# A nanobody against GrpE

The target is the nucleotide exchange factor GrpE from the Parcubacteria group.

Target sequence: MSEQFKGEKGPASENLEDQKHRELQEAMDEEDRIMREIDNVLASTQDKAEAEKIVLEKLAPLMDEAMKKSSEALRVWLDTMREASERERKELNDMEKDLGKE

Starting nanobody, numbered sequentially rather than by an antibody scheme: QVQLQESGGGLVQAGGSLRLSCAASGIIDDIYYVAWYRQTPGKQRERIAIILVSGYAIYVDSVKGRFTISRDDAKNTMYLQMNSLIPEDTAVYYCNLRGGYGGVSEDFWGRGTQVTVSS

A model of the two together, with the target as the first chain:
Amino acid sequence: MSEQFKGEKGPASENLEDQKHRELQEAMDEEDRIMREIDNVLASTQDKAEAEKIVLEKLAPLMDEAMKKSSEALRVWLDTMREASERERKELNDMEKDLGKE
Amino acid sequence: QVQLQESGGGLVQAGGSLRLSCAASGIIDDIYYVAWYRQTPGKQRERIAIILVSGYAIYVDSVKGRFTISRDDAKNTMYLQMNSLIPEDTAVYYCNLRGGYGGVSEDFWGRGTQVTVSS
């Protein structure tokens, strides 16, 4: 029957490019969440010195880590896209060689 | 590609003032986080001022009341006005911005400018 690749194409199985793109988006969403929290603390805290301390001591370090994560995720996704493009070019070259094209 | 150009550093006597500028060249759509950092030899780079999209500015205690960060979005330029300088302010100053082009956000850093405050 259809047993050879019965688990091969489930809806949850992403190709690598789509998986890395989703991971990049998740990292960027976390960065956005922290930025919104910074804005919220500054807008909602009556003691401005205390709000600024919360940002400097807690939220800015979290933003630094989120920026590192999103930058790494971007680099990984771009590498993945480049590798996929190179595989496609290689497949086309192999087809042209097999067909005798110039 | 965005490149940052810093200017305004130099040698100044204690009590003096300098204004640092950081101009972004290239196209950048969403600048939502802009900061100045400084670094002395043997220490980690420290964030000393932040300015948000709203224009709200936050400073570390060691520079509060003496330094003012600002931005001119029409010129894509960030400024750090430094008044009442003391020898402890001697450092390489870096500007940093977080912004996007084409829907992707990246960190951009300047090359740094030396500020030297003599006693």

All structures and binding outcomes here are computed predictions, not measurements.

## CDR2 and CDR3 against the target's helices

Which word fits the predicted binding of Val53Ser/Tyr56Thr/Val104Ala relative to the starting design, our first incumbent: stronger or weaker?

Much weaker. In the incumbent, Tyr56 lies against target Leu42 and Glu52 and hydrogen-bonds to the latter, Val104 meets target Leu74, and Val53 has no steady partner. The mutant cannot be placed reliably on the target, so its contacts are unknown and no single substitution can be blamed.

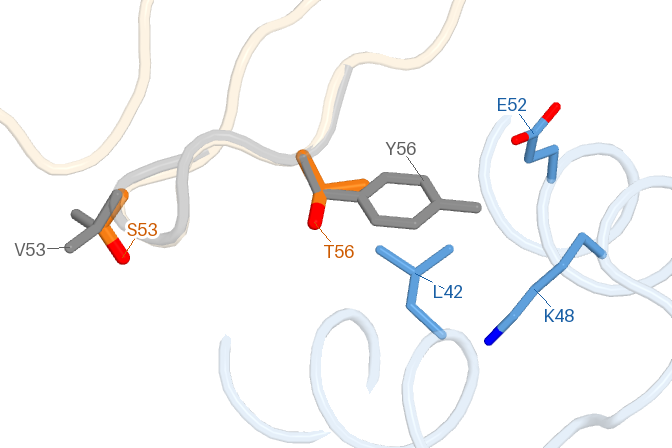
Tyr56Thr and Val53Ser overlaid on the incumbent's pose near target Leu42, Lys48 and Glu52, with old side chains gray, new ones orange and target residues blue. Each close-up shows one of several predicted models, with close polar atoms joined by dashes; the discussion ignores those that don't recur across predictions.

Would Val104Ala alone change predicted binding?

Yes, it weakens it, and no dependable pose emerges. Alanine lacks two of valine's methyl groups, so in this setting CDR3 may lose some of its hydrophobic hold on target Leu74.

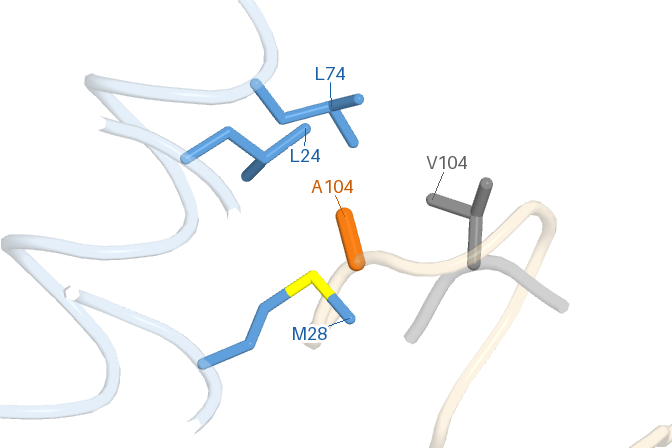
Val104Ala overlaid on the incumbent's pose near target Leu24, Met28 and Leu74.

Where does Tyr59Lys/Val104Pro/Asp107Phe belong: stronger binder, weaker binder or no change?

It is a much weaker binder in the prediction, with no settled placement. In the incumbent, Tyr59 grazes target Leu56, while Val104 and Asp107 rest on target Leu74 and Met67 respectively. Proline restricts the backbone and phenylalanine adds bulk, so either could disturb CDR3.

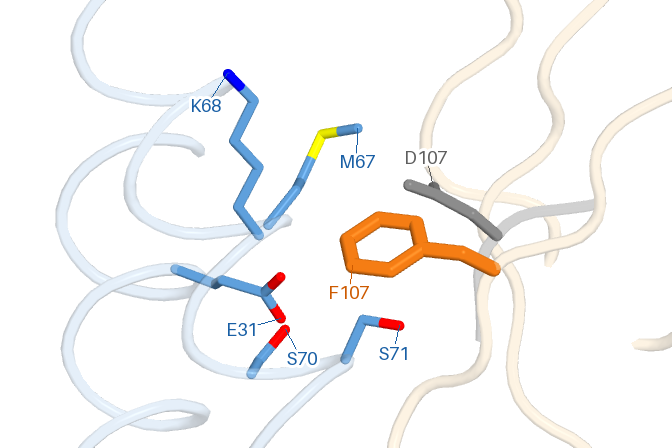
Asp107Phe with target residues including Met67, Ser70 and Ser71.

Were the nanobody to carry Arg98Phe/Gly103Trp/Ser105Leu, how would it fare against the incumbent?

It is expected to fare far worse. Binder Arg98 forms a salt bridge with target Glu31, hydrogen-bonds to target Ser70 and lies along target Met67. Phenylalanine can supply neither polar interaction. Binder Gly103 only brushes target Met28 and binder Ser105 has no steady contact, but enlarging them might crowd the loop. Without a reliable mutant pose, both explanations remain inferences.

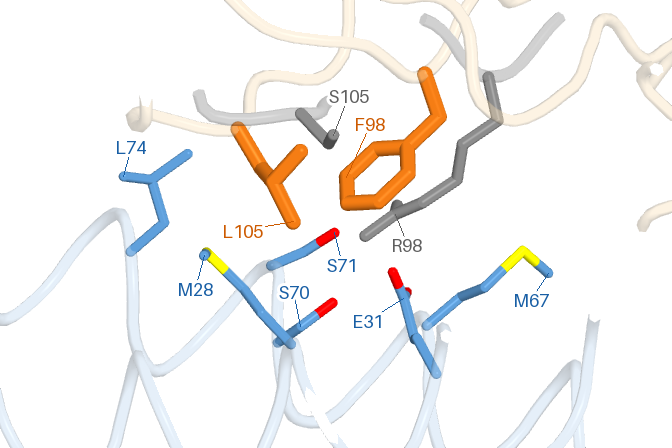
Arg98Phe and Ser105Leu with target residues including Glu31, Met67 and Ser70.

## Around target Ile38, Leu42 and Glu52

Is Tyr56Asn/Tyr59Ile/Glu106Lys predicted to bind more tightly or more loosely than the incumbent?

Far more loosely, and its position is uncertain. The mutant gives up the Tyr56 ring that covers target Leu42 and Glu52, alters a glancing contact with target Leu56, and reverses the charge of Glu106, which sits against target Leu74. Lost packing and altered charge could both contribute.

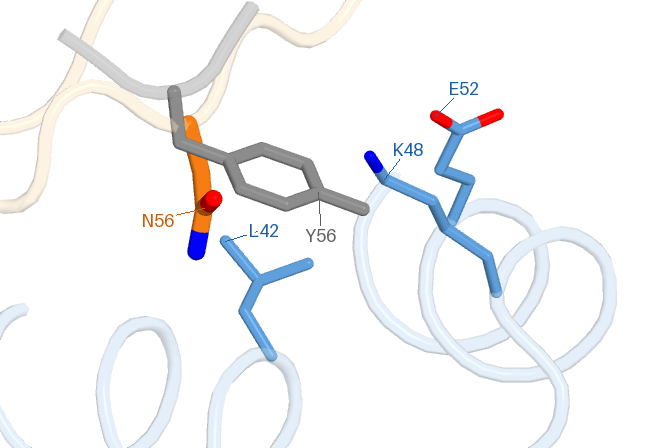
Tyr56Asn beside target Leu42, Lys48 and Glu52.

Could you say whether Leu52Arg is a favorable change?

No, it is predicted to be strongly unfavorable. Binder Leu52 makes a hydrophobic contact with target Ile38, and the mutant finds no convincing pose. A longer, charged side chain probably suits this nonpolar spot poorly, since burying a charge without a partner is costly.

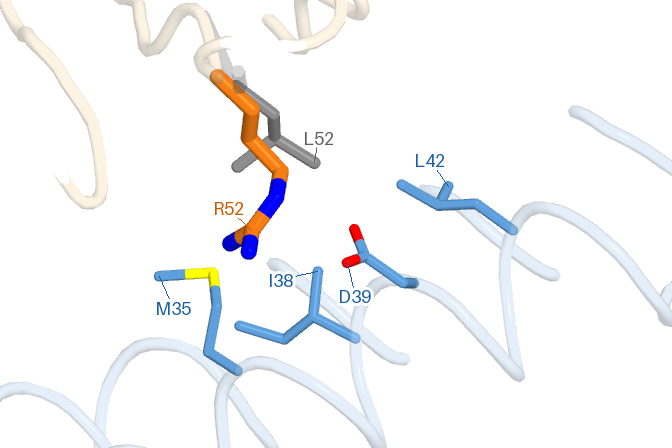
Leu52Arg overlaid on the incumbent's pose near target Met35, Ile38, Asp39 and Leu42.

Stronger or weaker: which describes the modelled binding of Tyr56His/Ile58Val/Arg98Asn?

Weaker, with no trustworthy pose. Binder Ile58 nestles among target Leu42, Glu52, Val55 and Leu56, and valine offers less surface to fill that space. Histidine shrinks the neighboring ring, while asparagine lacks the reach and charge that link Arg98 to target Glu31. Their separate effects are unknown.

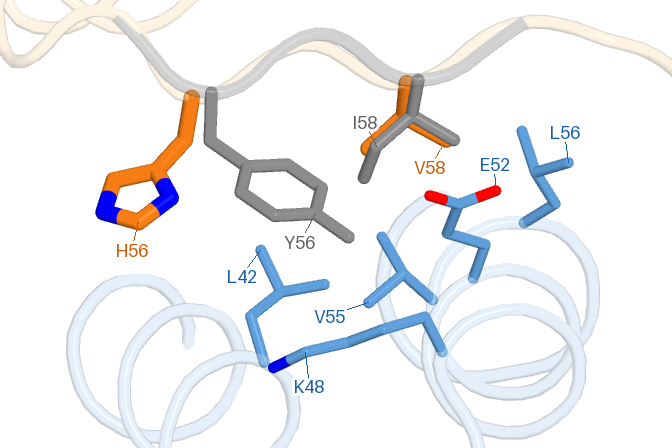
Ile58Val and Tyr56His overlaid on the incumbent's pose near target Leu42, Glu52, Val55 and Leu56.

Would Tyr32Ile/Tyr56Leu/Ile58Arg bind any differently from the incumbent?

Yes, far more weakly by prediction, and its placement is unresolved. Replacing the tyrosines removes the hydroxyls of side chains at positions hydrogen-bonded to target Glu31 and Glu52. Arginine at binder position 58 might pair with target Glu52, but would also bring charge into a largely hydrophobic patch. The starting design remains the incumbent.

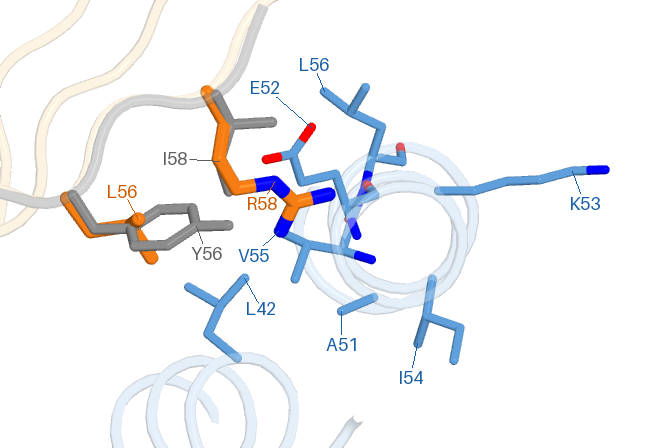
Ile58Arg and Tyr56Leu overlaid on the incumbent's pose near target Leu42, Glu52, Val55 and Leu56.

## CDR1 and its neighboring loops

Which bin takes Val34Met: stronger binder, weaker binder or no change?

Stronger binder, by a large predicted margin, and it becomes the incumbent. Neither valine nor methionine here makes steady contact with the target, so direct contacts do not explain the gain. Elsewhere, binder Tyr32 gains packing against target Glu31, and binder Arg98 against target Asp64. Methionine may adjust the nanobody's internal packing and so change how these loops are presented.

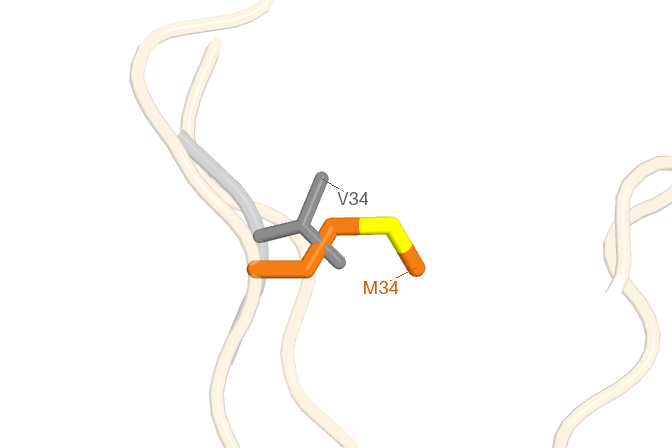
Val34Met, with no target residue close enough to be drawn.

If Asp107Asn were added to this incumbent, how would it fare?

Far worse, according to the prediction. Binder Asp107 rests against target Met67, and the mutant has no reliable pose. That contact hardly explains the loss, because asparagine is almost the same size. The negative charge may instead help hold CDR3 in shape.

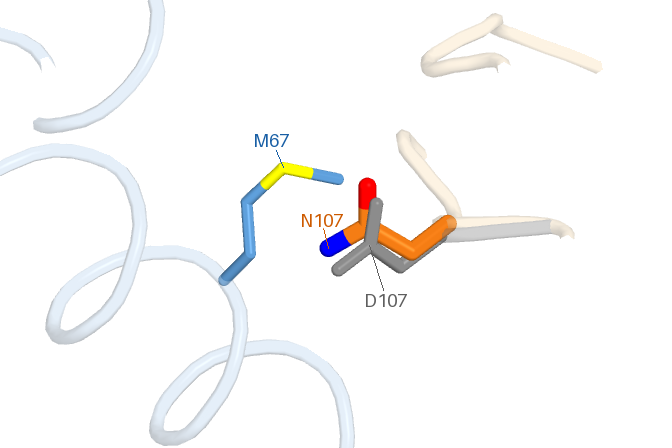
Asp107Asn overlaid on the incumbent's pose beside target Met67.

Would you expect Ile50Tyr/Ala57Leu/Tyr59Met to bind more tightly or more loosely?

Much more loosely, as modelled. All three original residues make only light contact: Ile50 with target Val55, Leu56 and Ala60, Ala57 with target Glu52, and Tyr59 with target Leu56. Light contact need not mean spare room, and the larger residues at 50 and 57 may crowd CDR2, though there is no firm pose to confirm this.

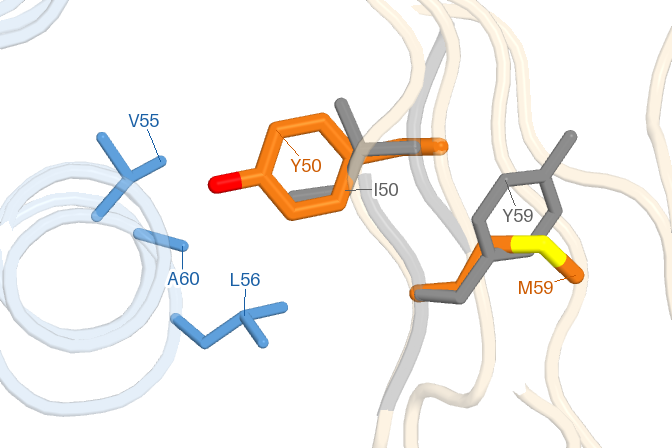
Ile50Tyr and Tyr59Met overlaid on the incumbent's pose near target Val55, Leu56 and Ala60.

Is Tyr32Asn a favorable change for binding?

No, it is predicted to be unfavorable. The incumbent's Tyr32 hydrogen-bonds to target Glu31 and Asp32 and presses against target Glu31, Met35, Met63 and Met67. Asparagine merely brushes Met35, and binder Tyr33 also loses its packing against target Met35 and Met63. Tyrosine seems to suit this mix of acids and methionines because it combines a polar tip with a broad ring.

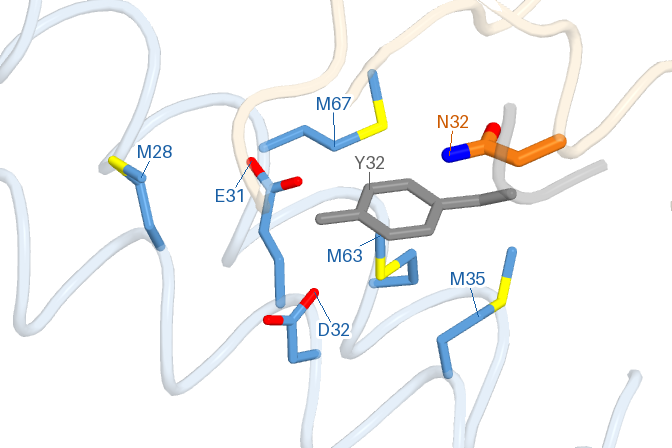
Tyr32Asn with target Glu31, Asp32, Met35, Met63 and Met67.

## The CDR2 flank and the CDR3 loop

Is stronger or weaker the word for the predicted binding of Ile31Lys/Tyr56Ser/Glu106Gln?

Weaker, by a wide margin, with no well-defined pose. Serine cannot reproduce the packing of the Tyr56 ring against target Leu42 and Glu52. In the incumbent, Ile31 has no steady contact and Glu106 only skims target Met67 and Leu74, but both substitutions shift the binder's charge, so the cause stays open.

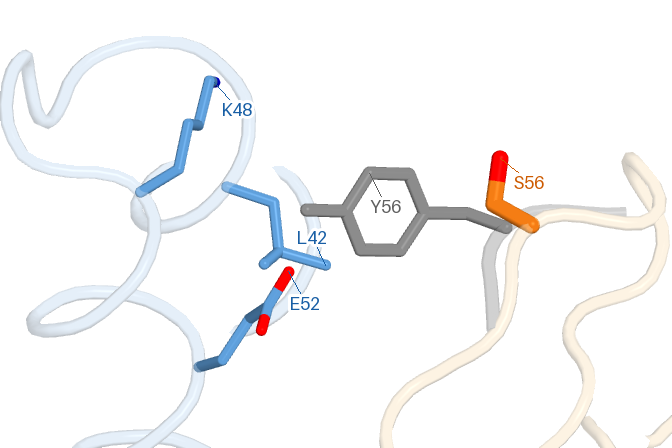
Tyr56Ser overlaid on the incumbent's pose near target Leu42, Lys48 and Glu52.

Would Tyr56Thr/Gly100Arg/Val104Ala bind any differently from the incumbent?

Yes, it is predicted to bind more strongly, and it becomes the incumbent, retaining Val34Met. Where Gly100 has no steady contact, Arg100 forms a salt bridge with target Asp32, lies against target Met28 and hydrogen-bonds to that methionine's backbone. Binder Ala104 still reaches target Leu74, whereas binder Thr56 loses target Glu52 and only grazes target Leu42. Binder Ser105 takes over from Asp107 in packing against target Met67, and binder Tyr33 loses target Met63.

The arginine plausibly outweighs the losses, but no mutant isolates it. Val104Ala, unfavorable alone in the starting design, is at least tolerated in this company.

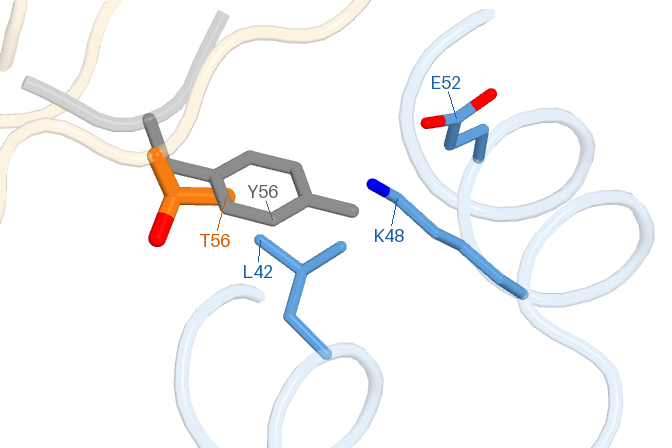
Tyr56Thr beside target Leu42, Lys48 and Glu52.

How would you sort Tyr33Asn/Arg100Glu/Asp107Glu: stronger binder, weaker binder or no change?

It is a far weaker predicted binder and cannot be placed with confidence. Binder position 33 loses the ring that meets target Met35, and Glu100 would put a negative charge near target Asp32, probably turning attraction into repulsion. Binder Asp107 now only brushes target Met67, though lengthening it could still disturb the loop.

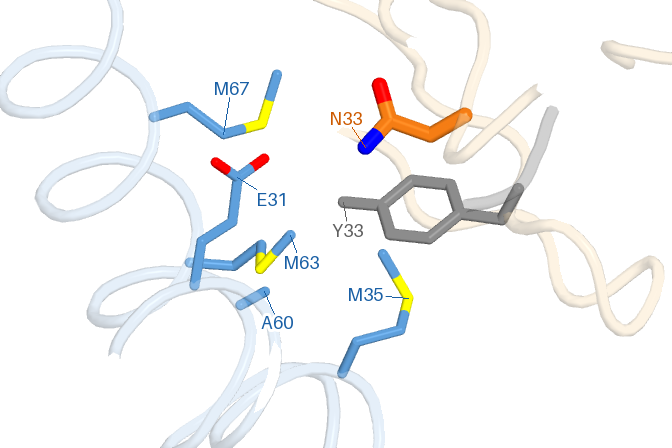
Tyr33Asn with target residues including Met35, Met63 and Met67.

Were the incumbent to carry Arg100Pro alone, how would it fare?

Far worse in the prediction, with no dependable pose. Proline cannot replace arginine's salt bridge to target Asp32 or donate a hydrogen bond to the backbone of target Met28. This supports a role for Arg100, although proline may also distort CDR3.

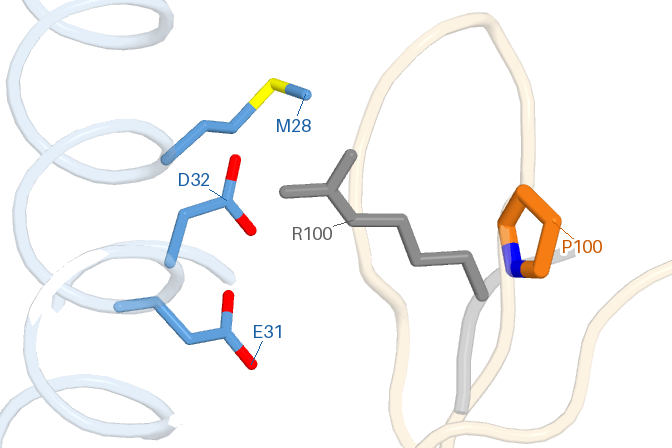
Arg100Pro beside target Met28, Glu31 and Asp32.

## The whole interface

The best design carries Val34Met/Tyr56Thr/Gly100Arg/Val104Ala. It is predicted to bind far better than the starting nanobody, through a confidently modelled interface.

Its sequence: QVQLQESGGGLVQAGGSLRLSCAASGIIDDIYYMAWYRQTPGKQRERIAIILVSGTAIYVDSVKGRFTISRDDAKNTMYLQMNSLIPEDTAVYYCNLRGRYGGASEDFWGRGTQVTVSS

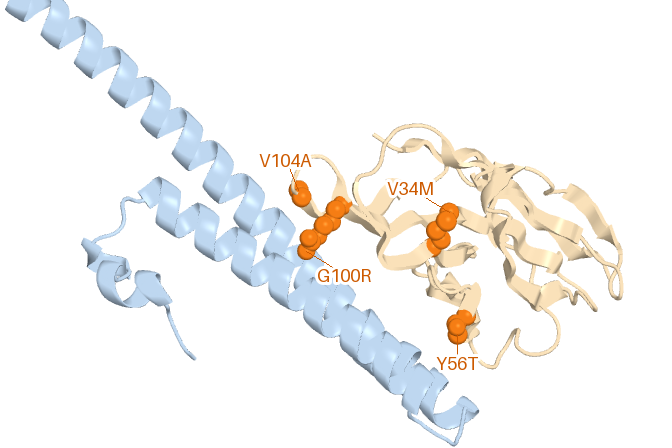
The final complex, with the target pale blue, the binder pale orange and side chains that differ from the start as orange spheres.

The predictions favor a binder that meets this target's acids with positive side chains: Arg100 for target Asp32, Arg98 and framework Arg47 for target Asp64, and framework Lys64 for target Glu52. The framework pairs appear in the models but are untested by substitution.

They also favor covering the hydrophobic faces of the helices. Binder Tyr32 and Tyr33 lay rings against target Met35, with Tyr32 also engaging target Glu31 and Met63. Aliphatic Leu52 suits target Ile38, while Ile58 covers target Leu42, Val55 and Leu56, helped at Leu56 by binder Val60. In CDR3, Ala104 meets target Leu74, and Ser105 hydrogen-bonds to target Glu31 while resting on target Met67. Binder Met34 and Asp107 appear worth keeping despite little or no direct contact.

The changes to avoid, on these predictions, are arginine at binder position 52, a small polar replacement for Tyr32, neutralizing Asp107 and proline at 100. Replacing Ile58 or Arg98, or making position 100 acidic, also looks unfavorable, though that evidence comes only from combined substitutions.